# Side-chain swaps in a minibinder for a DUF2845 protein

The target is a DUF2845 domain-containing protein from Pseudomonadota.

Target sequence: MKKLLLALFFVSAVSHAETTRVLDTRNYIVRIVEHCSEGEVSCQKISYTGTSKSNGKSIKLKGVSKSRMCGDGVTPCQFLGYEFKNGNVKYNVREDGTLEVIDRKGRVLVSERGEWQ

Starting binder: SEEEKVKEQKELVRKYIKLVQKEVPGSELGNKVVASFEFIANEDLSVSEIIEAVNQVVAGLKVAAQKSSEGRTLLLVAKFLRKLILKVAAQ

In silico complex, binder last:
């Protein structure tokens, strides 16, 4: 029966759904929403909402996923996280759970490791 | 032309078996992906059956990707293989 190995790995078809991830750091709650279609390899349509725990203010940004290439130089491999821009300020939300905010001069304004929820 | 497409698709699948073994060595999830790809490479499948089988691997990896960084990595690799498999089918 040819179906046996395929059945061990197969799941029901998943309909269109936005993927949401939440990163909880000491000073921020970061919500990531991926808006990509099922057929895209890497998602290039991603929303960021960062909320300060100290004053409740939020910032909303748009960004992309980041990945490292495999050794063949053409296949995207290791998922690294997400990158967003607010003007010249770069917001990195790394897969290891680090929120990093870097100004245009390369100074690190925020570097906080949190926990993916 | 069907036979040529199947041959080309299977060559891609075999290439990606080696890629997964190199890039995600010693991984239980990676081993499951390799086993699925070995099935696809070795069984008598049509162009459309190969596409459907790769789609089902991708669907399983979407679940794994919610649980681990390794799952997110393997999902990227499998989706890229699917892209190539679909390109061969569309020739």
């Amino acid at each position: 029966m040819k179906k046996l190995l395929l059945a061990l790995f197969f799941v029901s078809a998943v309909s269109h759904a936005e993927t949401t991830r939440v990163l909880d750091t000491r000073n921020y709650i970061v919500r990531i929403v991926e808006h990509c279609s099922e057929g895209e390899v890497s998602c290039q349509k991603i929303s960021y909402t960062g909320t300060s725990k100290s004053n409740g203010k939020s910032i909303k940004l748009k960004g992309v996923s980041k990945s490292r290439m495999c050794g063949d130089g053409v296949t995207p491999c290791q998922f690294l996280g997400y990158e967003f821009k607010n003007g010249n300020v770069k917001y990195n939300v790394r897969e290891d759970g680090t929120l990093e905010v870097i100004d245009r001069k390369g100074r690190v304004l925020v570097s906080e490791r949190g926990e993916w929820q | 032309s069907e036979e040529e497409k199947v041959k080309e698709q299977k060559e891609l699948v075999r290439k990606y078996i080696k890629l997964v073994q190199k890039e995600v060595p010693g991984s239980e999830l990676g081993n499951k992906v390799v086993a699925s790809f070995e099935f696809i490479a070795n069984e008598d499948l049509s162009v459309s059956e190969i596409i459907e089988a790769v789609n089902q691997v991708v669907a399983g990896l979407k679940v794994a990707a919610q649980k681990s960084s390794e799952g997110r990595t393997l999902l990227l690799v499998a989706k890229f293989l699917r892209k190539l498999i679909l390109k061969v089918a569309a020739q």

All structures and binding outcomes here are computed predictions, not laboratory measurements.

## 1. V58E

The binder's V58, in helix 3, only grazes the target's E38. With V58E, predicted binding is about the same as for the starting design, which remains the baseline. The glutamate puts like charges close together, and the binder's R82 loses its salt bridge to that same E38, apparently at little cost.

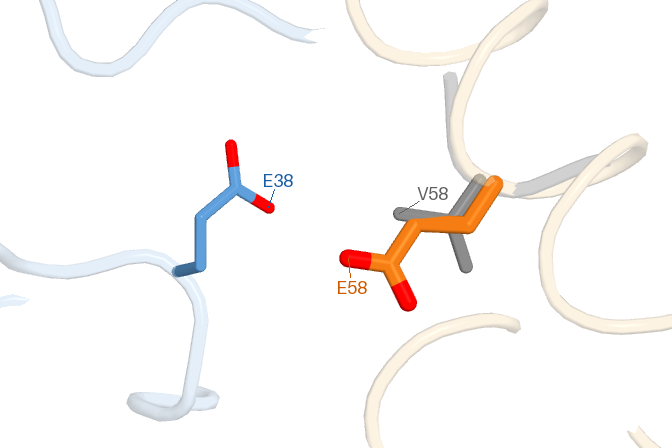
V58E near the target's E38, with the old side chain gray, the new one orange and target residues blue. Here and below, any dashes link polar atoms that lie close in one sampled model; only those that persist from model to model count as bonds in the text.

## 2. Y16G

Y16, in binder helix 1, rests against the target's T75 and hydrogen-bonds to it. With Y16G built in, the target is expected to find the binder a looser partner, so the baseline stays. Glycine loses both interactions, the likely cause, and a new contact between binder K32 and target F10 does not compensate.

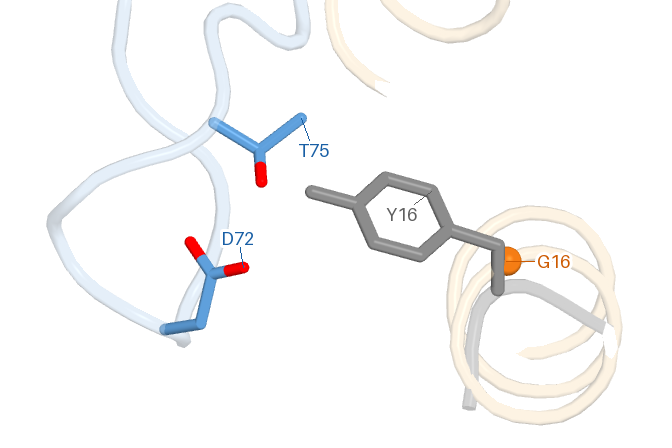
Y16G with the target's D72 and T75.

## 3. G60S

G60, in binder helix 3, has no lasting contact with the target. The predicted affinity with G60S roughly equals the baseline's, and the swap is not kept. Serine makes no stable contact either. Binder L76 slips off target V41 without evident penalty.

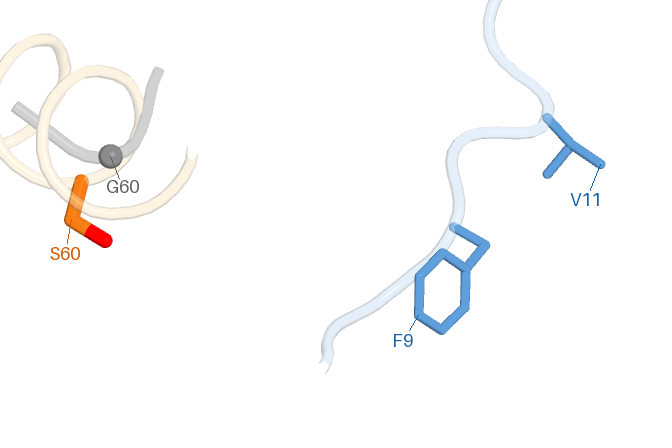
G60S with the target's F9 and V11.

## 4. F39L

F39, in binder helix 2, does not consistently touch the target. The F39L variant is modelled to bind much like the baseline, which stands. Leucine does not engage the target either, so shrinking this hydrophobic side chain probably costs the interface little.

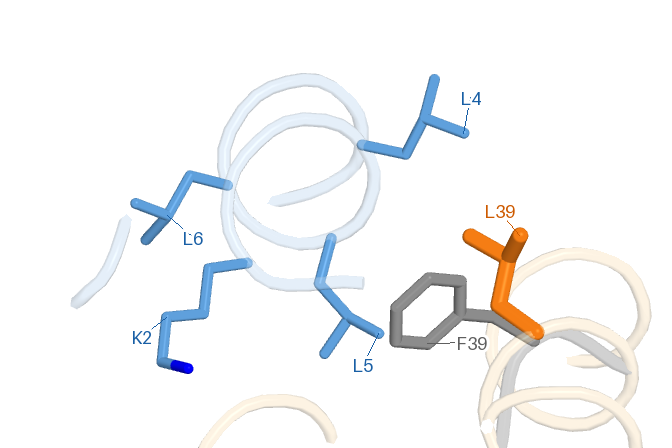
F39L with the target's K2, L4, L5 and L6.

## 5. G60D

G60D places a negative charge at the binder's unengaged G60. The target is predicted to find this an essentially unchanged partner, and glycine stays. Like serine, aspartate finds no regular partner, and binder L76 again leaves target V41. The position seems to tolerate small polar side chains.

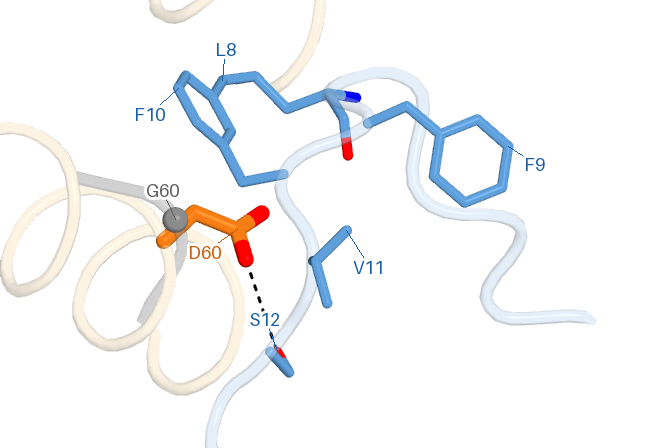
G60D with the target's L8, F9, F10, V11 and S12.

## 6. I40T

I40, in binder helix 2, lacks any persistent target contact. Computed affinity with I40T is about level with the baseline, which is retained. Threonine also stays out of the interface, which probably explains why its added polarity matters little.

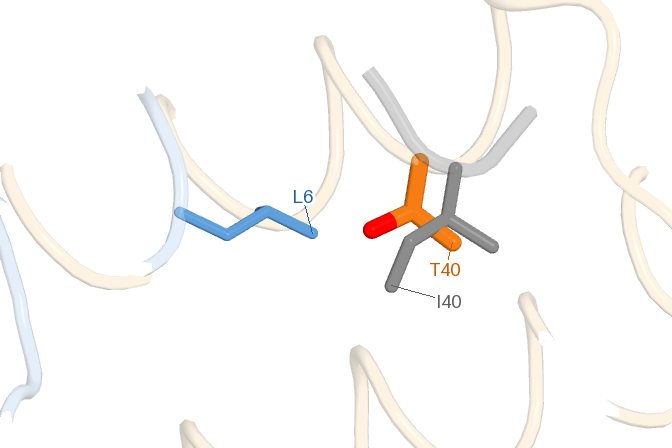
I40T with the target's L6.

## 7. K83L

K83, in binder helix 4, leans on the target's V41. K83L is predicted to bind about as tightly as the baseline and is not adopted. Leucine might seem a natural partner for valine, but it fails to hold the contact, suggesting that this contact contributes little.

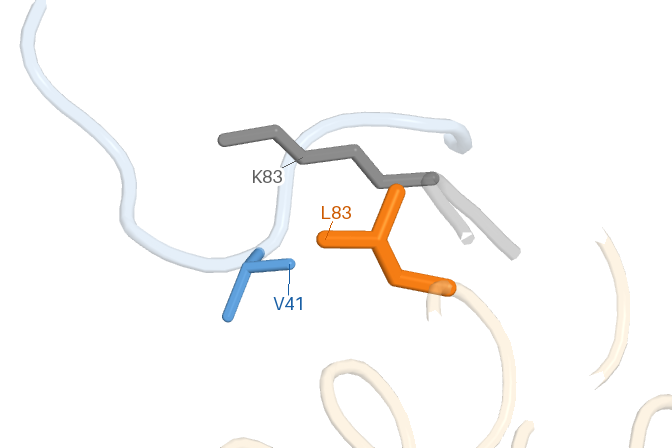
K83L with the target's V41.

## 8. R82N

R82, in binder helix 4, forms a salt bridge with the target's E38 and hydrogen-bonds to its backbone. R82N makes a looser partner in the prediction, so it is dropped. The shorter, neutral asparagine makes neither interaction, and binder L76 leaves target V41. The salt bridge and the L76 contact have each vanished harmlessly before, so neither loss alone is a convincing cause.

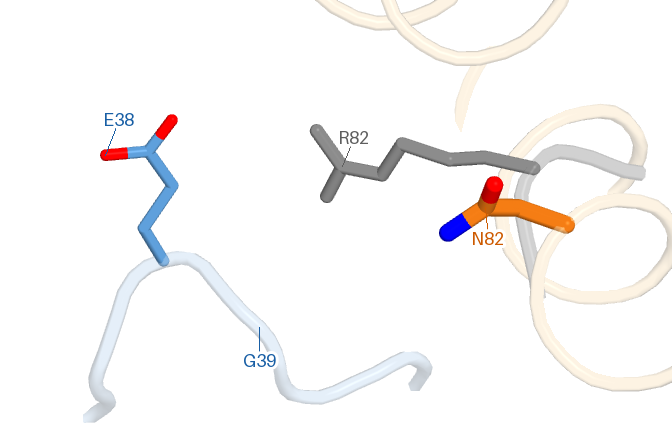
R82N with the target's E38 and G39.

## 9. Y16H

Y16H puts a smaller ring in place of the binder tyrosine that touches and hydrogen-bonds to the target's T75. Its predicted affinity trails the baseline's, and tyrosine stays. Histidine merely brushes T75, while binder E23 gains a salt bridge to target R68 and binder L76 reaches target S42. Together with glycine, this suggests that the position needs tyrosine's reach and hydroxyl group.

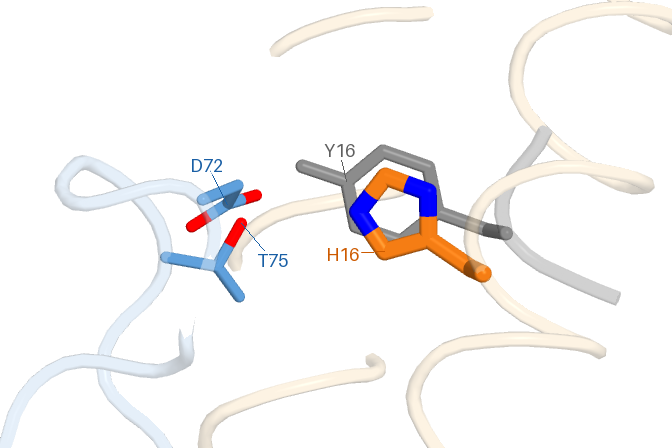
Y16H with the target's D72 and T75.

## 10. F80L

F80, in binder helix 4, nestles among the target's V41, V74, T75 and P76. The F80L variant is predicted to bind far more loosely, and the baseline holds. Leucine retains only T75. Hydrogen bonds from binder Y16 to target T75 and from binder E23 to the target's G71 backbone also disappear, although the side gains seen with Y16H recur. The broad ring probably fills this largely nonpolar patch and steadies helix 1 against the target as well.

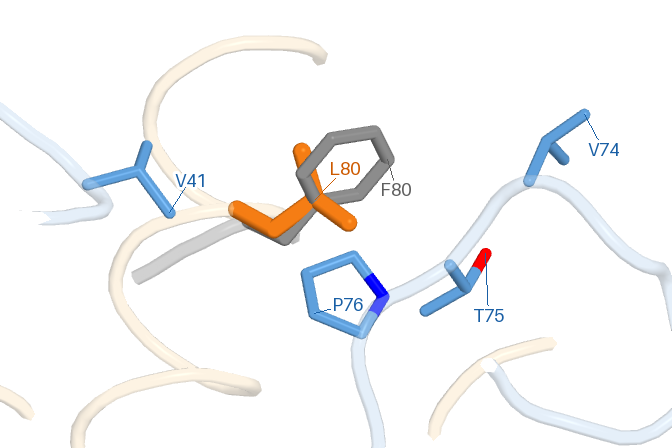
F80L with the target's V41, V74, T75 and P76.

## 11. K79Q

K79, in binder helix 4, lies against the target's V41 and hydrogen-bonds to the backbone of its E40. With K79Q, the target is expected to find a looser partner, so lysine is kept. Glutamine preserves the V41 contact but loses the hydrogen bond, and binder R82 loses its salt bridge to target E38. Lysine's length and positive charge likely suit this acidic loop.

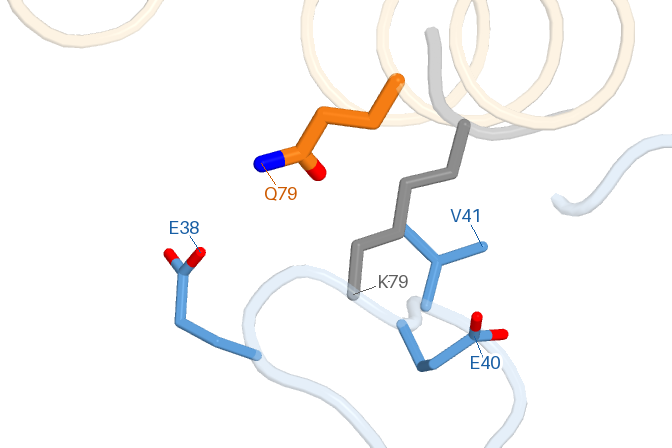
K79Q with the target's E38, E40 and V41.

## 12. A53T

A53, in binder helix 3, makes no sustained target contact. The modelled affinity with A53T about matches the baseline's, and alanine remains. The larger threonine just skims the target's L6, probably too lightly to matter.

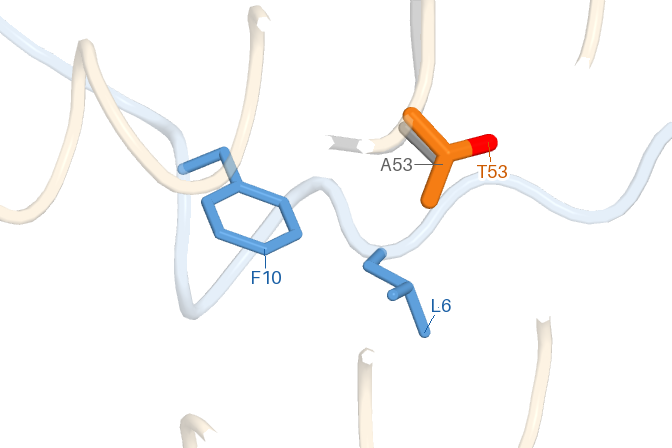
A53T with the target's L6 and F10.

## 13. R72Q

R72, in binder helix 4, touches the target's R21 and F79 and forms a salt bridge with its E95. R72Q is predicted to bind much as the baseline does and is not carried forward. Glutamine gives up all these contacts. Arginine's charge sits close to that of target R21, so relief from repulsion may offset the lost attraction.

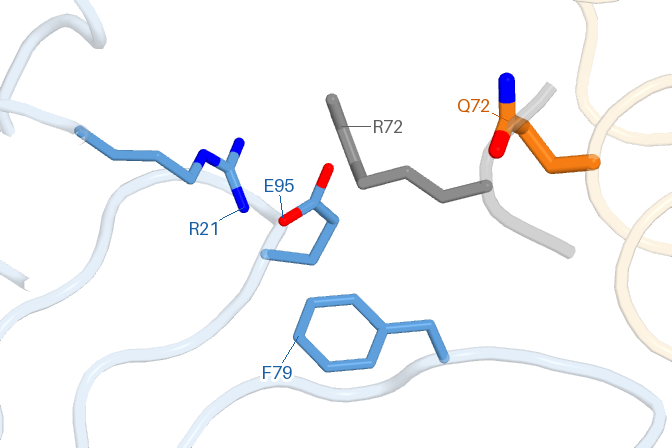
R72Q with the target's R21, F79 and E95.

## 14. E23D

E23, in binder helix 1, lies against the target's C70 and C77 and hydrogen-bonds to its G71 backbone. With E23D, the target is predicted to find a tighter partner, and this variant becomes the baseline. Aspartate keeps the C70 contact and the hydrogen bond but releases C77, while binder L76 gains target S42. That gain also appeared in weaker-scoring variants, so a likelier explanation is that the shorter side chain fits this loop more comfortably.

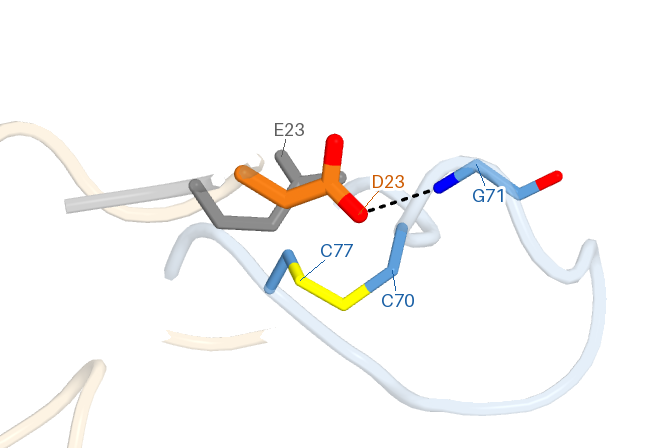
E23D with the target's C70, G71 and C77.

## 15. R82Y

R82Y, made on the E23D baseline, replaces the binder arginine that bonds to the side chain and backbone of the target's E38. Its predicted affinity exceeds the baseline's, so the swap is carried forward. Tyrosine has no lasting target contact, but binder D23 gains a backbone hydrogen bond to target R68, and binder V24 settles against target C77. The benefit may come from a shift in how the binder sits. Asparagine also gave up E38, on the earlier baseline, and the local contacts do not explain the opposite outcomes.

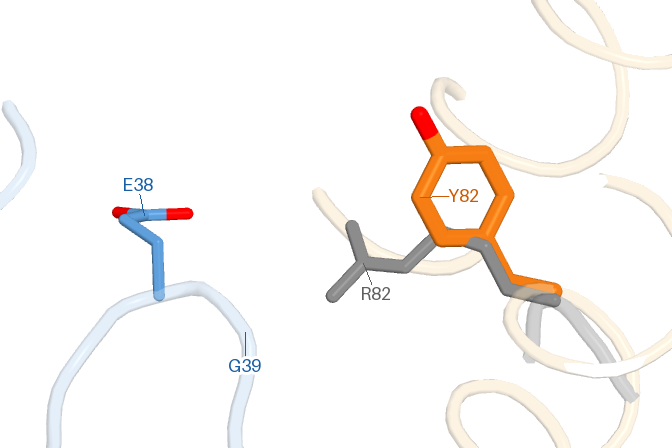
R82Y with the target's E38 and G39.

## 16. Q56A

Q56, in binder helix 3, lightly brushes the target's L6 and F9. The Q56A variant is computed to bind about like the baseline, which stands. Alanine loses those glancing contacts, which presumably add little.

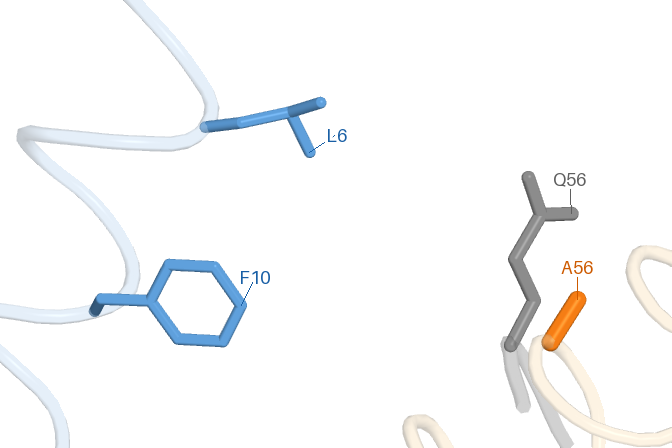
Q56A with the target's L6 and F10.

## What this target wants from a binder

The best design carries E23D and R82Y. It is predicted to bind far better than the starting design, with a confidently modelled interface.

Final binder: SEEEKVKEQKELVRKYIKLVQKDVPGSELGNKVVASFEFIANEDLSVSEIIEAVNQVVAGLKVAAQKSSEGRTLLLVAKFLYKLILKVAAQ

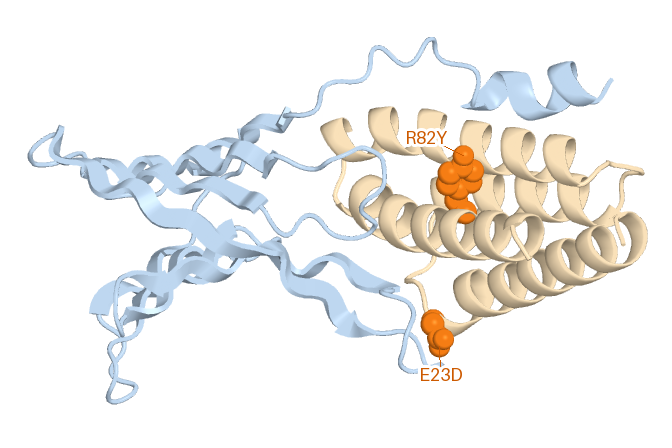
The whole final complex, with the target pale blue, the binder pale orange and the side chains changed by E23D and R82Y as orange spheres.

The predictions favor an interface carried by binder helices 1 and 4. They call for a broad aromatic ring at F80 against the target's V41 and V74–P76, tyrosine at binder position 16 to reach target T75, and a long, positive side chain at K79 for the target's E40 backbone. Beside the target's C70 and G71, the shorter acid, aspartate, is preferred at binder position 23. Tyrosine is favored at binder position 82 alongside that aspartate, for reasons that remain unclear. The binder's L19, T73 and L76 also contact the target but are untested.

The predictions argue against shrinking the binder's F80 or Y16, replacing K79 with glutamine, or putting asparagine at position 82. The swaps tried at binder positions 39, 40, 53, 56, 58, 60, 72 and 83 change little, so a contact, even a salt bridge, does not by itself mark a residue as essential.